Substitutions in a minibinder against a Nitrososphaerota ferredoxin subunit

The target was the non-heme iron oxygenase ferredoxin subunit from Nitrososphaerota.

Target sequence: MGKIFAGSASDFPEGSINQVTLDGRDIAIVNINGKYYAVDDTCTHAGASLAEGKIDGDNLVCGWHGAEFDCTTGKLAKFPAPIRDLTPYTIHEEDGNIYVEVL

Starting binder sequence: SEEVERAFERLLEDLSKASEESSPAEARAAHRRFGRALHENLTEEQKALDLEHALEFVSFYDRFIEHALKNKEKARDVLERMRRLLIRMGVLEQ

Structure prediction before any mutation:
């Protein structure tokens, strides 16, 4: 529905995962090869910040217990238990700025 | 462990603050500090038991954040359940 300013593109360099709080929600902004993705920052296992983890291919790897989520879809990719998928959000890049549709 | 016991005591204090201030950010920060202390102080054997308890940790997080600011009795019940889980895992003493 509406989009919210998340920051300048320079705040989200290639290869980074950065947490932003938009409309009371913690969201991880991921930059892979110049493309931006947004998902919930909170790992659905034990509440770790995914921005404190790492990227492996298209997956976010949680730093606590190693759960992997596909950052392009939010879906759980790898974990020995059936924890919930993340919510993905649409990113807009306009004039060097990053916006997120939080709905 | 001493570190986890100290972290749990801090979580109890932080819950009181978050409830009084009606601060979702404080509740999330409190939970994250506690979760980090667990992660950093569990033995490999304790981490291997994590699969059995993975859904309980998810349930704790969801209910704790939901209740910390709105229903102190339910938040306390969630913390008591977490305490019992940690005792069963050998992380806390009775």
């Amino acid at each position: 529905m509406g989009k919210i300013f998340a920051g300048s593109a320079s705040d989200f360099p290639e290869g980074s995962i950065n947490q932003v709080t938009l409309d009371g929600r913690d969201i991880a902004i991921v930059n892979i090869n110049g493309k931006y993705y947004a998902v919930d920052d909170t790992c659905t296992h034990a509440g770790a910040s995914l921005a404190e983890g790492k990227i492996d291919g298209d997956n976010l790897v949680c730093g606590w217990h190693g759960a992997e989520f596909d950052c392009t879809t939010g879906k759980l990719a790898k974990f020995p238990a059936p924890i919930r998928d993340l919510t993905p959000y649409t990113i807009h890049e306009e004039d060097g700025n990053i916006y997120v549709e939080v709905l | 462990s001493e570190e986890v016991e100290r972290a749990f005591e801090r979580l109890l204090e932080d819950l009181s603050k978050a409830s009084e201030e009606s601060s979702p950010a404080e509740a999330r920060a409190a939970h994250r500090r506690f979760g980090r202390a667990l992660h950093e102080n569990l033995t490999e054997e304790q981490k291997a038991l994590d699969l059995e308890h993975a859904l309980e940790f998810v349930s704790f997080y969801d209910r704790f954040i939901e209740h910390a600011l709105k229903n102190k009795e339910k938040a306390r019940d969630v913390l008591e359940r977490m305490r019992r889980l940690l005792i069963r895992m050998g992380v806390l003493e009775q």

All structures and binding effects described here were computed rather than measured.

Round 1. The starting binder was the first template, the design to be modified and compared against. F8A/E44P changed residues in its first and third helices, neither in steady contact with the target. Predicted binding was reduced, and the pair was dropped. The variant could not be placed reliably on the target. Losing an aromatic ring or putting proline in a helix may have disturbed the binder's own fold.

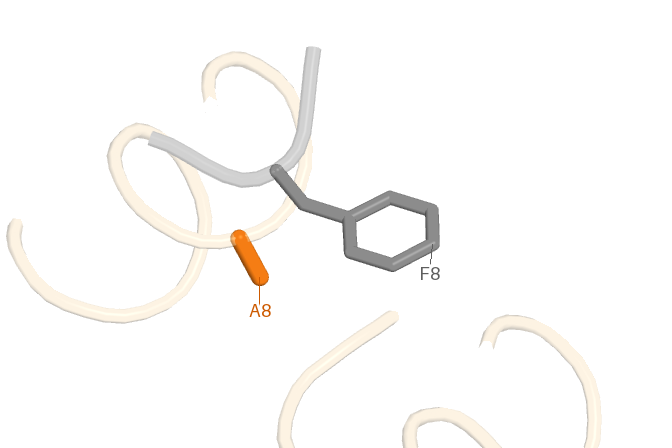
F8A is overlaid on the earlier design's pose, with the old side chain gray and the new one orange; target residues, blue in other close-ups, are too distant to appear. In every panel, a dashed line is a polar contact in that particular model; the text follows the consensus of the predictions, so the two can differ.

Round 2. R32Y/Y61L altered two interface residues. Binder R32, in helix 2, formed a salt bridge with target D41, hydrogen-bonded to T42 and the G47 backbone, and lay against S49 and W64. Binder Y61, in helix 3, rested on target T42 and G47. The modelled variant bound less favorably than the template and was set aside. No dependable binding geometry emerged. Loss of arginine's polar network was a plausible cause, although either substitution could have contributed.

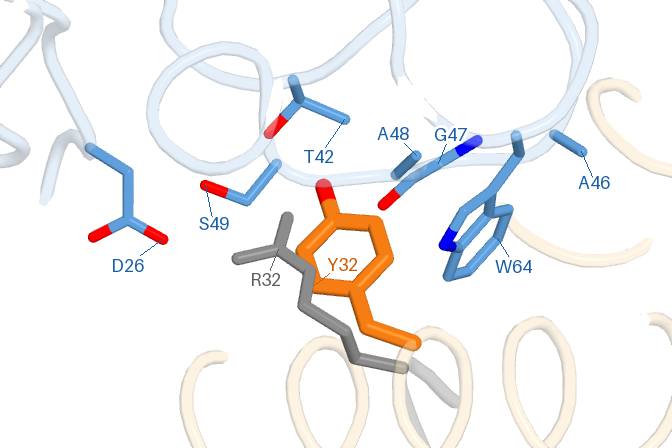
R32Y is overlaid on the earlier design's pose near target T42, G47, S49 and W64.

Round 3. V58Q replaced a helix 3 valine that leaned on target H45. The variant was predicted to rank far above the template and took its place. Q58 lay against target I83, hydrogen-bonded to the R84 backbone, and shared a main-chain hydrogen bond with H45. Binder L55 also met target I83, while binder R32 lost its salt bridge to target D41. Glutamine probably suited this site because its length and neutral amide let it engage loop backbone beyond valine's reach.

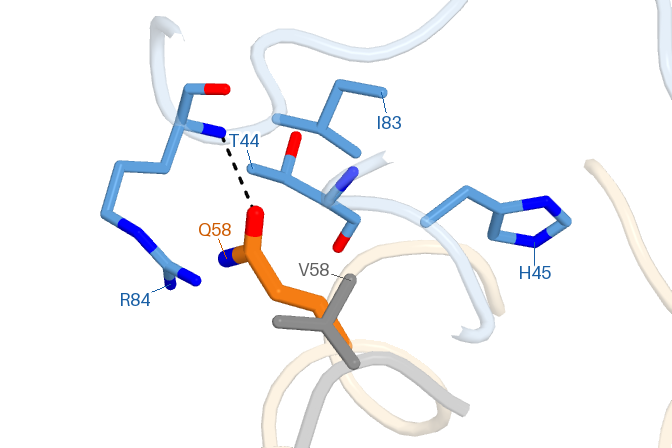
V58Q is shown with target T44, H45, I83 and R84.

Round 4. R32S shortened the binder arginine that still hydrogen-bonded to target T42 and G47 and lay along S49 and W64. Predicted binding fell sharply, so arginine stayed. The variant had no well-defined position on the target. Serine can form hydrogen bonds, but was presumably too short to span these loops or cover the tryptophan.

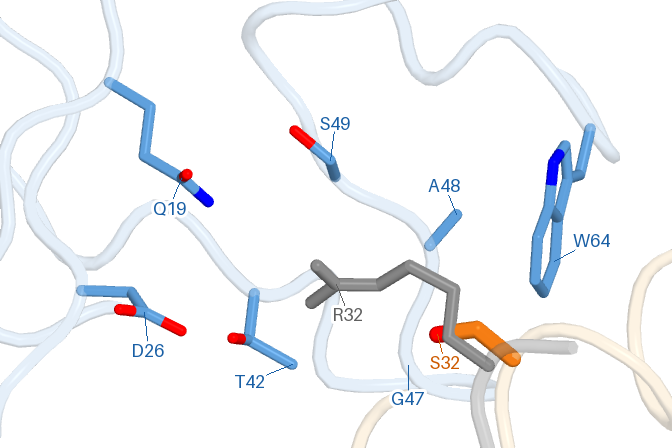
R32S is shown with target D26, T42, G47, S49 and W64.

Round 5. Y61T removed the binder ring that covered target T42, A46 and G47. In the computed complex, the variant bound less favorably than the template, which was retained. T61 only grazed target H45, A46 and G47, and binder D50 lost a hydrogen bond to target H45. The short, branched side chain probably left this loop poorly supported.

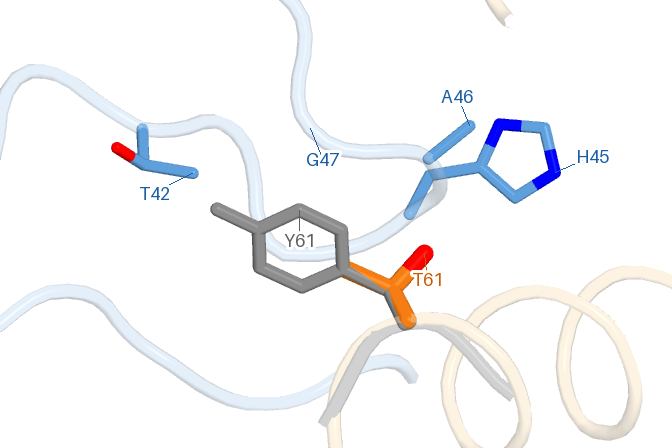
Y61T is shown beside target T42, H45, A46 and G47.

Round 6. R32Y/Y61E replaced the binder arginine contacting target T42, G47, S49 and W64, along with the tyrosine over target T42, A46 and G47. The variant was expected to rank far below the template and was discarded. Its placement was uncertain. A rigid ring may have been a poor stand-in for arginine, and a carboxylate may have been ill suited to nearby backbone carbonyls, but these effects were not separated.

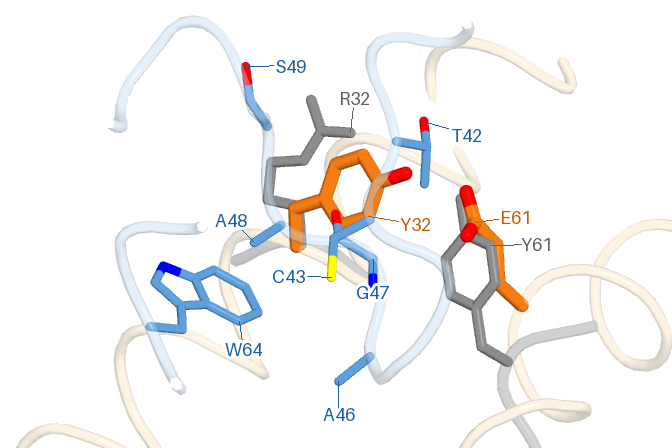
R32Y/Y61E is overlaid on the earlier design's pose near target T42, C43, G47 and W64.

Round 7. H39W enlarged a helix 2 residue that rested on target W64 and hydrogen-bonded to its backbone. Predicted binding was essentially unchanged, and the template kept histidine. W39 preserved both interactions and also touched target H65, while binder Q58 gained packing against target R84. Either side chain offers an aromatic face and a ring NH, which may have been all this site required.

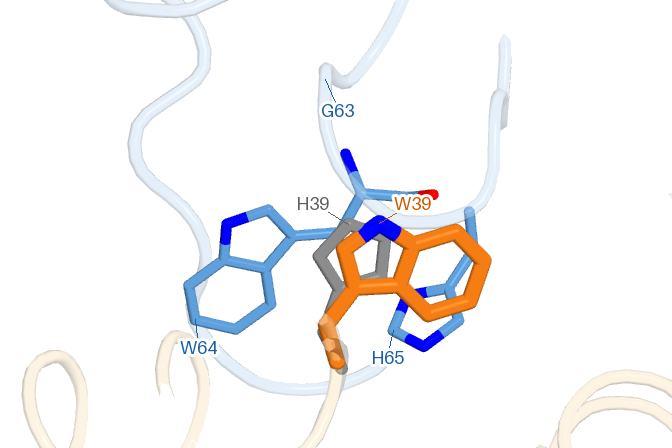
H39W is shown with target G63, W64 and H65.

Round 8. R32E/L51Q reversed the charge of the binder arginine facing target T42, G47, S49 and W64, and replaced a helix 3 leucine lying on target H65 and F79. The modelled variant bound far less favorably than the template and was dropped. E32 still touched target W64 but sat near the like charge of target E52. Q51 retained only target F79, and binder Y61 lost contact with target A46. Repulsion and lost hydrogen bonds offered a likely explanation, though position 51 may have shared the cost.

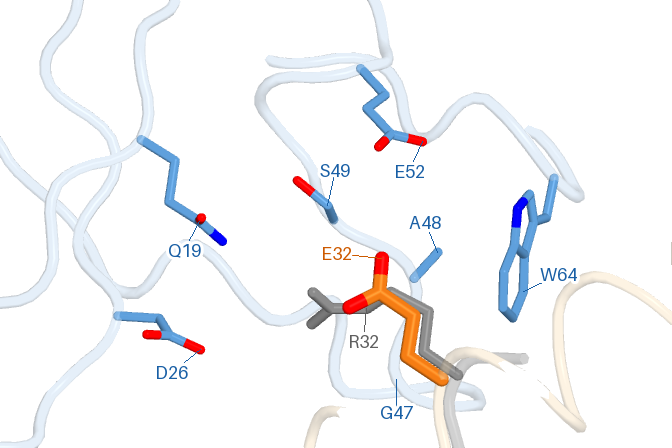
R32E is shown with target D26, S49, E52 and W64.

Round 9. A54Y/F57T changed two helix 3 residues: A54 sat against target F79, and F57 lightly brushed target H45. The predictions put this variant far below the template, and neither substitution was kept. No reliable arrangement of the complex was found. Tyrosine may have crowded a space sized for alanine, or removing phenylalanine may have loosened the binder's packing.

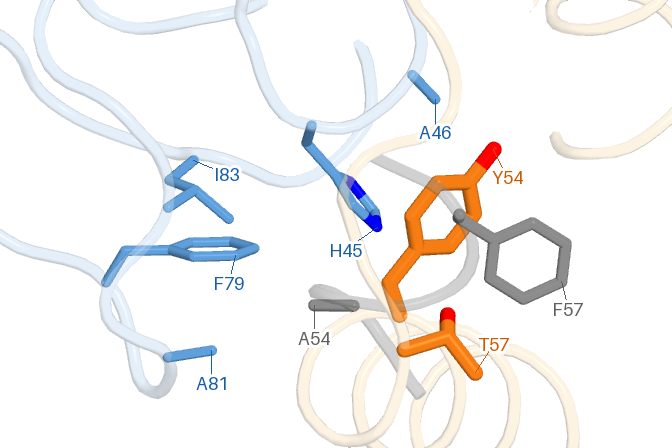
A54Y/F57T is overlaid on the earlier design's pose near target H45, F79, A81 and I83.

Round 10. F57H changed only the binder phenylalanine at the edge of target H45. Predicted binding was greatly reduced, so phenylalanine remained. H57 made similarly faint contact, but hydrogen bonds were lost between binder D50 and target H45 and between binder Q58 and target R84. Binder R32 regained its salt bridge with target D41, which evidently did not compensate. The hydrophobic ring probably mattered indirectly, by holding helix 3 in position.

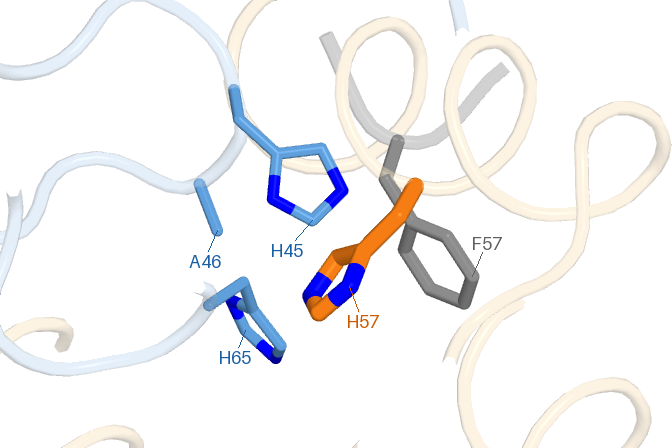
F57H is shown beside target H45, A46 and H65.

Round 11. R36E/Q58R altered both interface helices. Binder R36 paired with the charge of target E52 and leaned on W64, while binder Q58 engaged target H45, I83 and R84. The variant was computed to bind much less favorably than the template and was set aside. Its position on the target was unresolved. Either substitution could have brought like charges together, the glutamate near target E52 and the arginine near target R84.

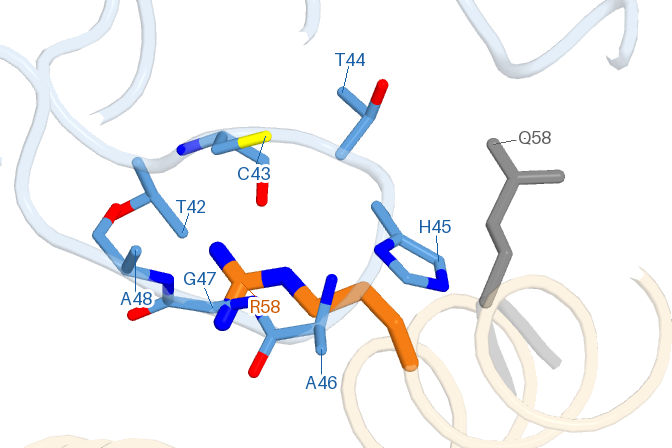
Q58R is overlaid on the earlier design's pose near target C43, T44, H45 and A46.

Round 12. L51V trimmed the binder leucine that lay on target H65 and F79. The variant was predicted to rank alongside the template, which kept leucine. V51 maintained both contacts and added target P80. This patch appeared to accept either aliphatic side chain, with no clear reward for the extra contact.

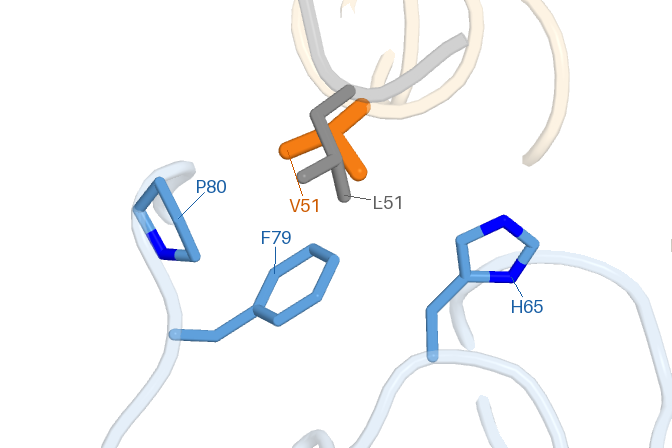
L51V is shown with target H65, F79 and P80.

Round 13. A25S/Y61Q replaced a helix 2 alanine with no persistent target contact and the binder tyrosine covering target T42, A46 and G47. Predicted binding improved, and both substitutions entered the template. S25 hydrogen-bonded to target D26, and Q61 to the backbone of target C43 and G47. Glutamine seemingly had the reach that threonine lacked, and could satisfy loop groups that tyrosine merely covered. Because serine also gained a partner, neither substitution could be credited alone.

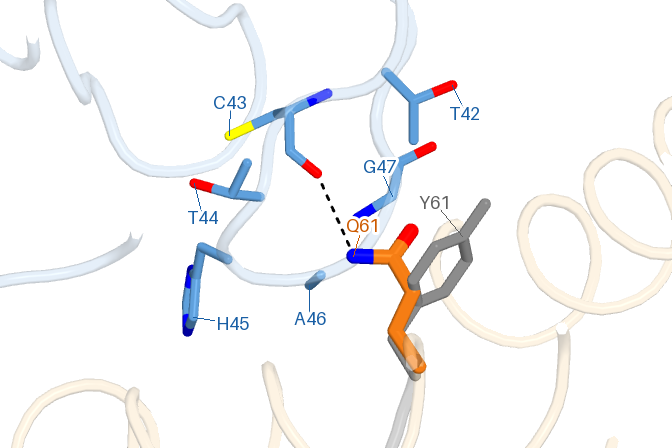
Y61Q is shown against target residues T42 through G47.

Round 14. G35P/Q61M changed a helix 2 glycine that skimmed target W64 and the binder glutamine bonded to the backbone of target C43 and G47. The modelled variant bound far less favorably than the template and was discarded. It adopted no trustworthy binding orientation. Proline could have distorted the helix, while methionine could not reproduce the amide's hydrogen bonds; their separate costs were unknown.

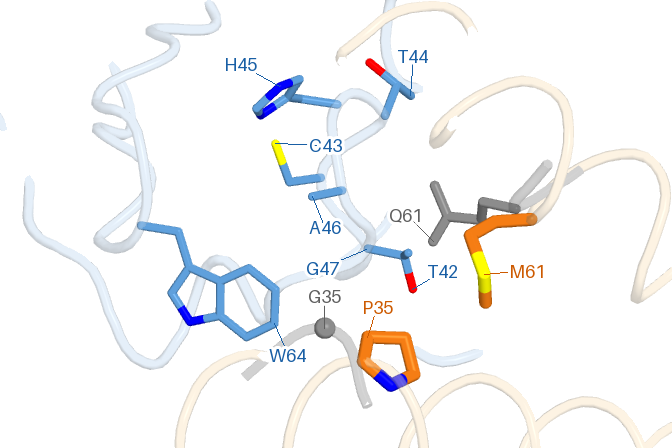
G35P/Q61M is shown with target T42, C43, G47 and W64.

Round 15. A18L/A37V enlarged two binder alanines, in a loop and in helix 2 respectively, neither in lasting contact with the target. The variant was expected to rank above the template and replaced it. Neither new side chain engaged the target steadily, so contacts did not explain the gain. Better packing within the binder was one possibility.

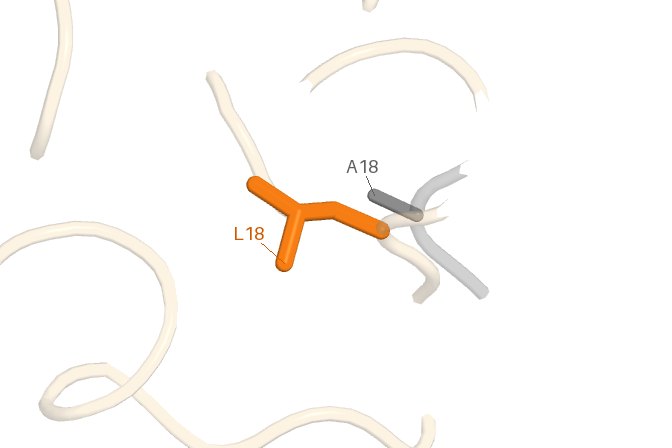
A18L is shown, with no target residue near enough to be drawn.

Round 16. Q58V/Q61Y restored two starting residues. Binder Q58 had lain against target T44 and I83 and bonded to the backbone of H45 and R84, while binder Q61 had bonded to that of target C43 and G47. Predicted binding dropped steeply, and both glutamines stayed. V58 touched target H45 and kept the main-chain bond, which therefore did not require glutamine, but lost the other partners. Y61 again covered target T42, A46 and G47, and binder L55 left target I83. New contacts from binder R32, H39 and L51 to target A48, G63 and H65, respectively, apparently could not offset the missing amides.

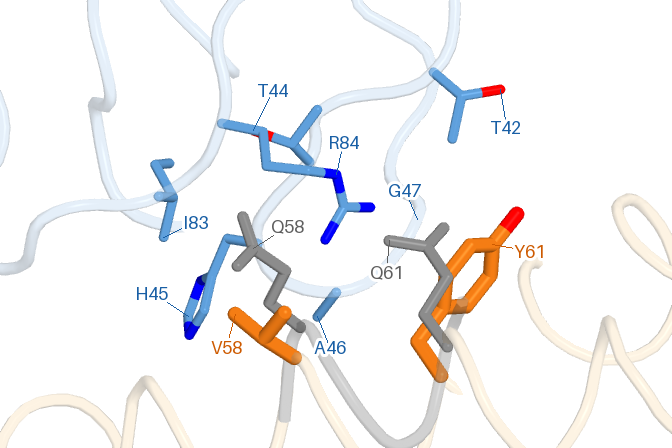
Q58V/Q61Y is shown with target T42, T44, H45, G47, I83 and R84.

Round 17. H31I replaced a helix 2 histidine in glancing contact with target A46 and G47. In the computed complex, the variant bound less favorably than the template, and histidine was retained. I31 had no steady partner on the target. Histidine may have helped close the rim of the interface, though such faint contacts explained little.

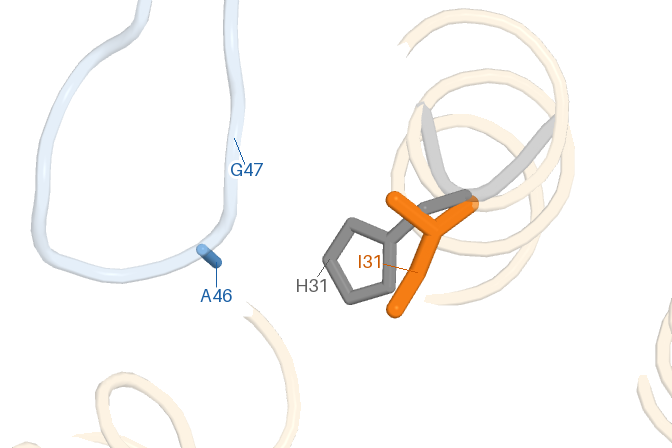
H31I is shown beside target A46 and G47.

The best design overall was the template from round 15. It carried A18L/A25S/A37V/V58Q/Y61Q, had a confidently modelled interface, and ranked far above the starting binder in predicted binding.

Final binder sequence: SEEVERAFERLLEDLSKLSEESSPSEARAAHRRFGRVLHENLTEEQKALDLEHALEFQSFQDRFIEHALKNKEKARDVLERMRRLLIRMGVLEQ

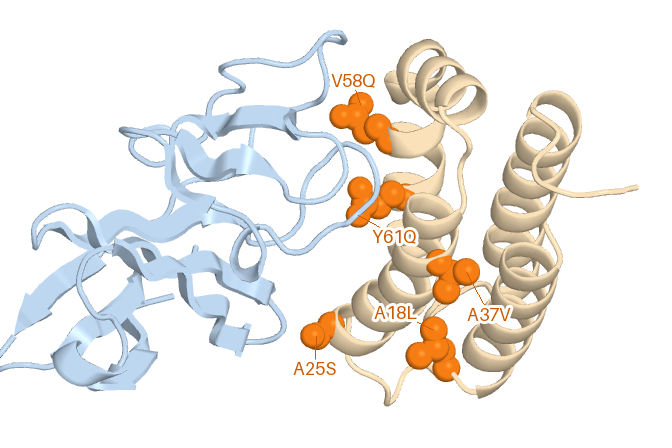
The final complex is shown with the target pale blue, the binder pale orange, and side chains that differ from the start as orange spheres.

The predictions favored a binder whose second and third helices reached the target's loop backbone with long polar side chains. Glutamine at binder position 58 gave the clearest single gain, and arginine at 32 was favored over every variant that replaced it. Glutamine at 61 was favored together with serine at 25. Around these, binder R28, R36 and D62 complemented the charges of target D26, E52 and R84, and binder D50 hydrogen-bonded to target H45 and H65, although none of these was varied alone.

The target's nonpolar surfaces allowed some latitude. Histidine or tryptophan at binder position 39 suited target W64, and leucine or valine at 51 suited target F79, while binder L55 covered target P82 and I83. The predictions also favored keeping binder F57 and H31 despite their faint contacts, and adding L18 with V37. They disfavored short side chains at binder positions 32, 58 and 61 and, on the weaker evidence of paired substitutions, acids near target E52, arginine at binder position 58, bulk at 54, and proline within the helices.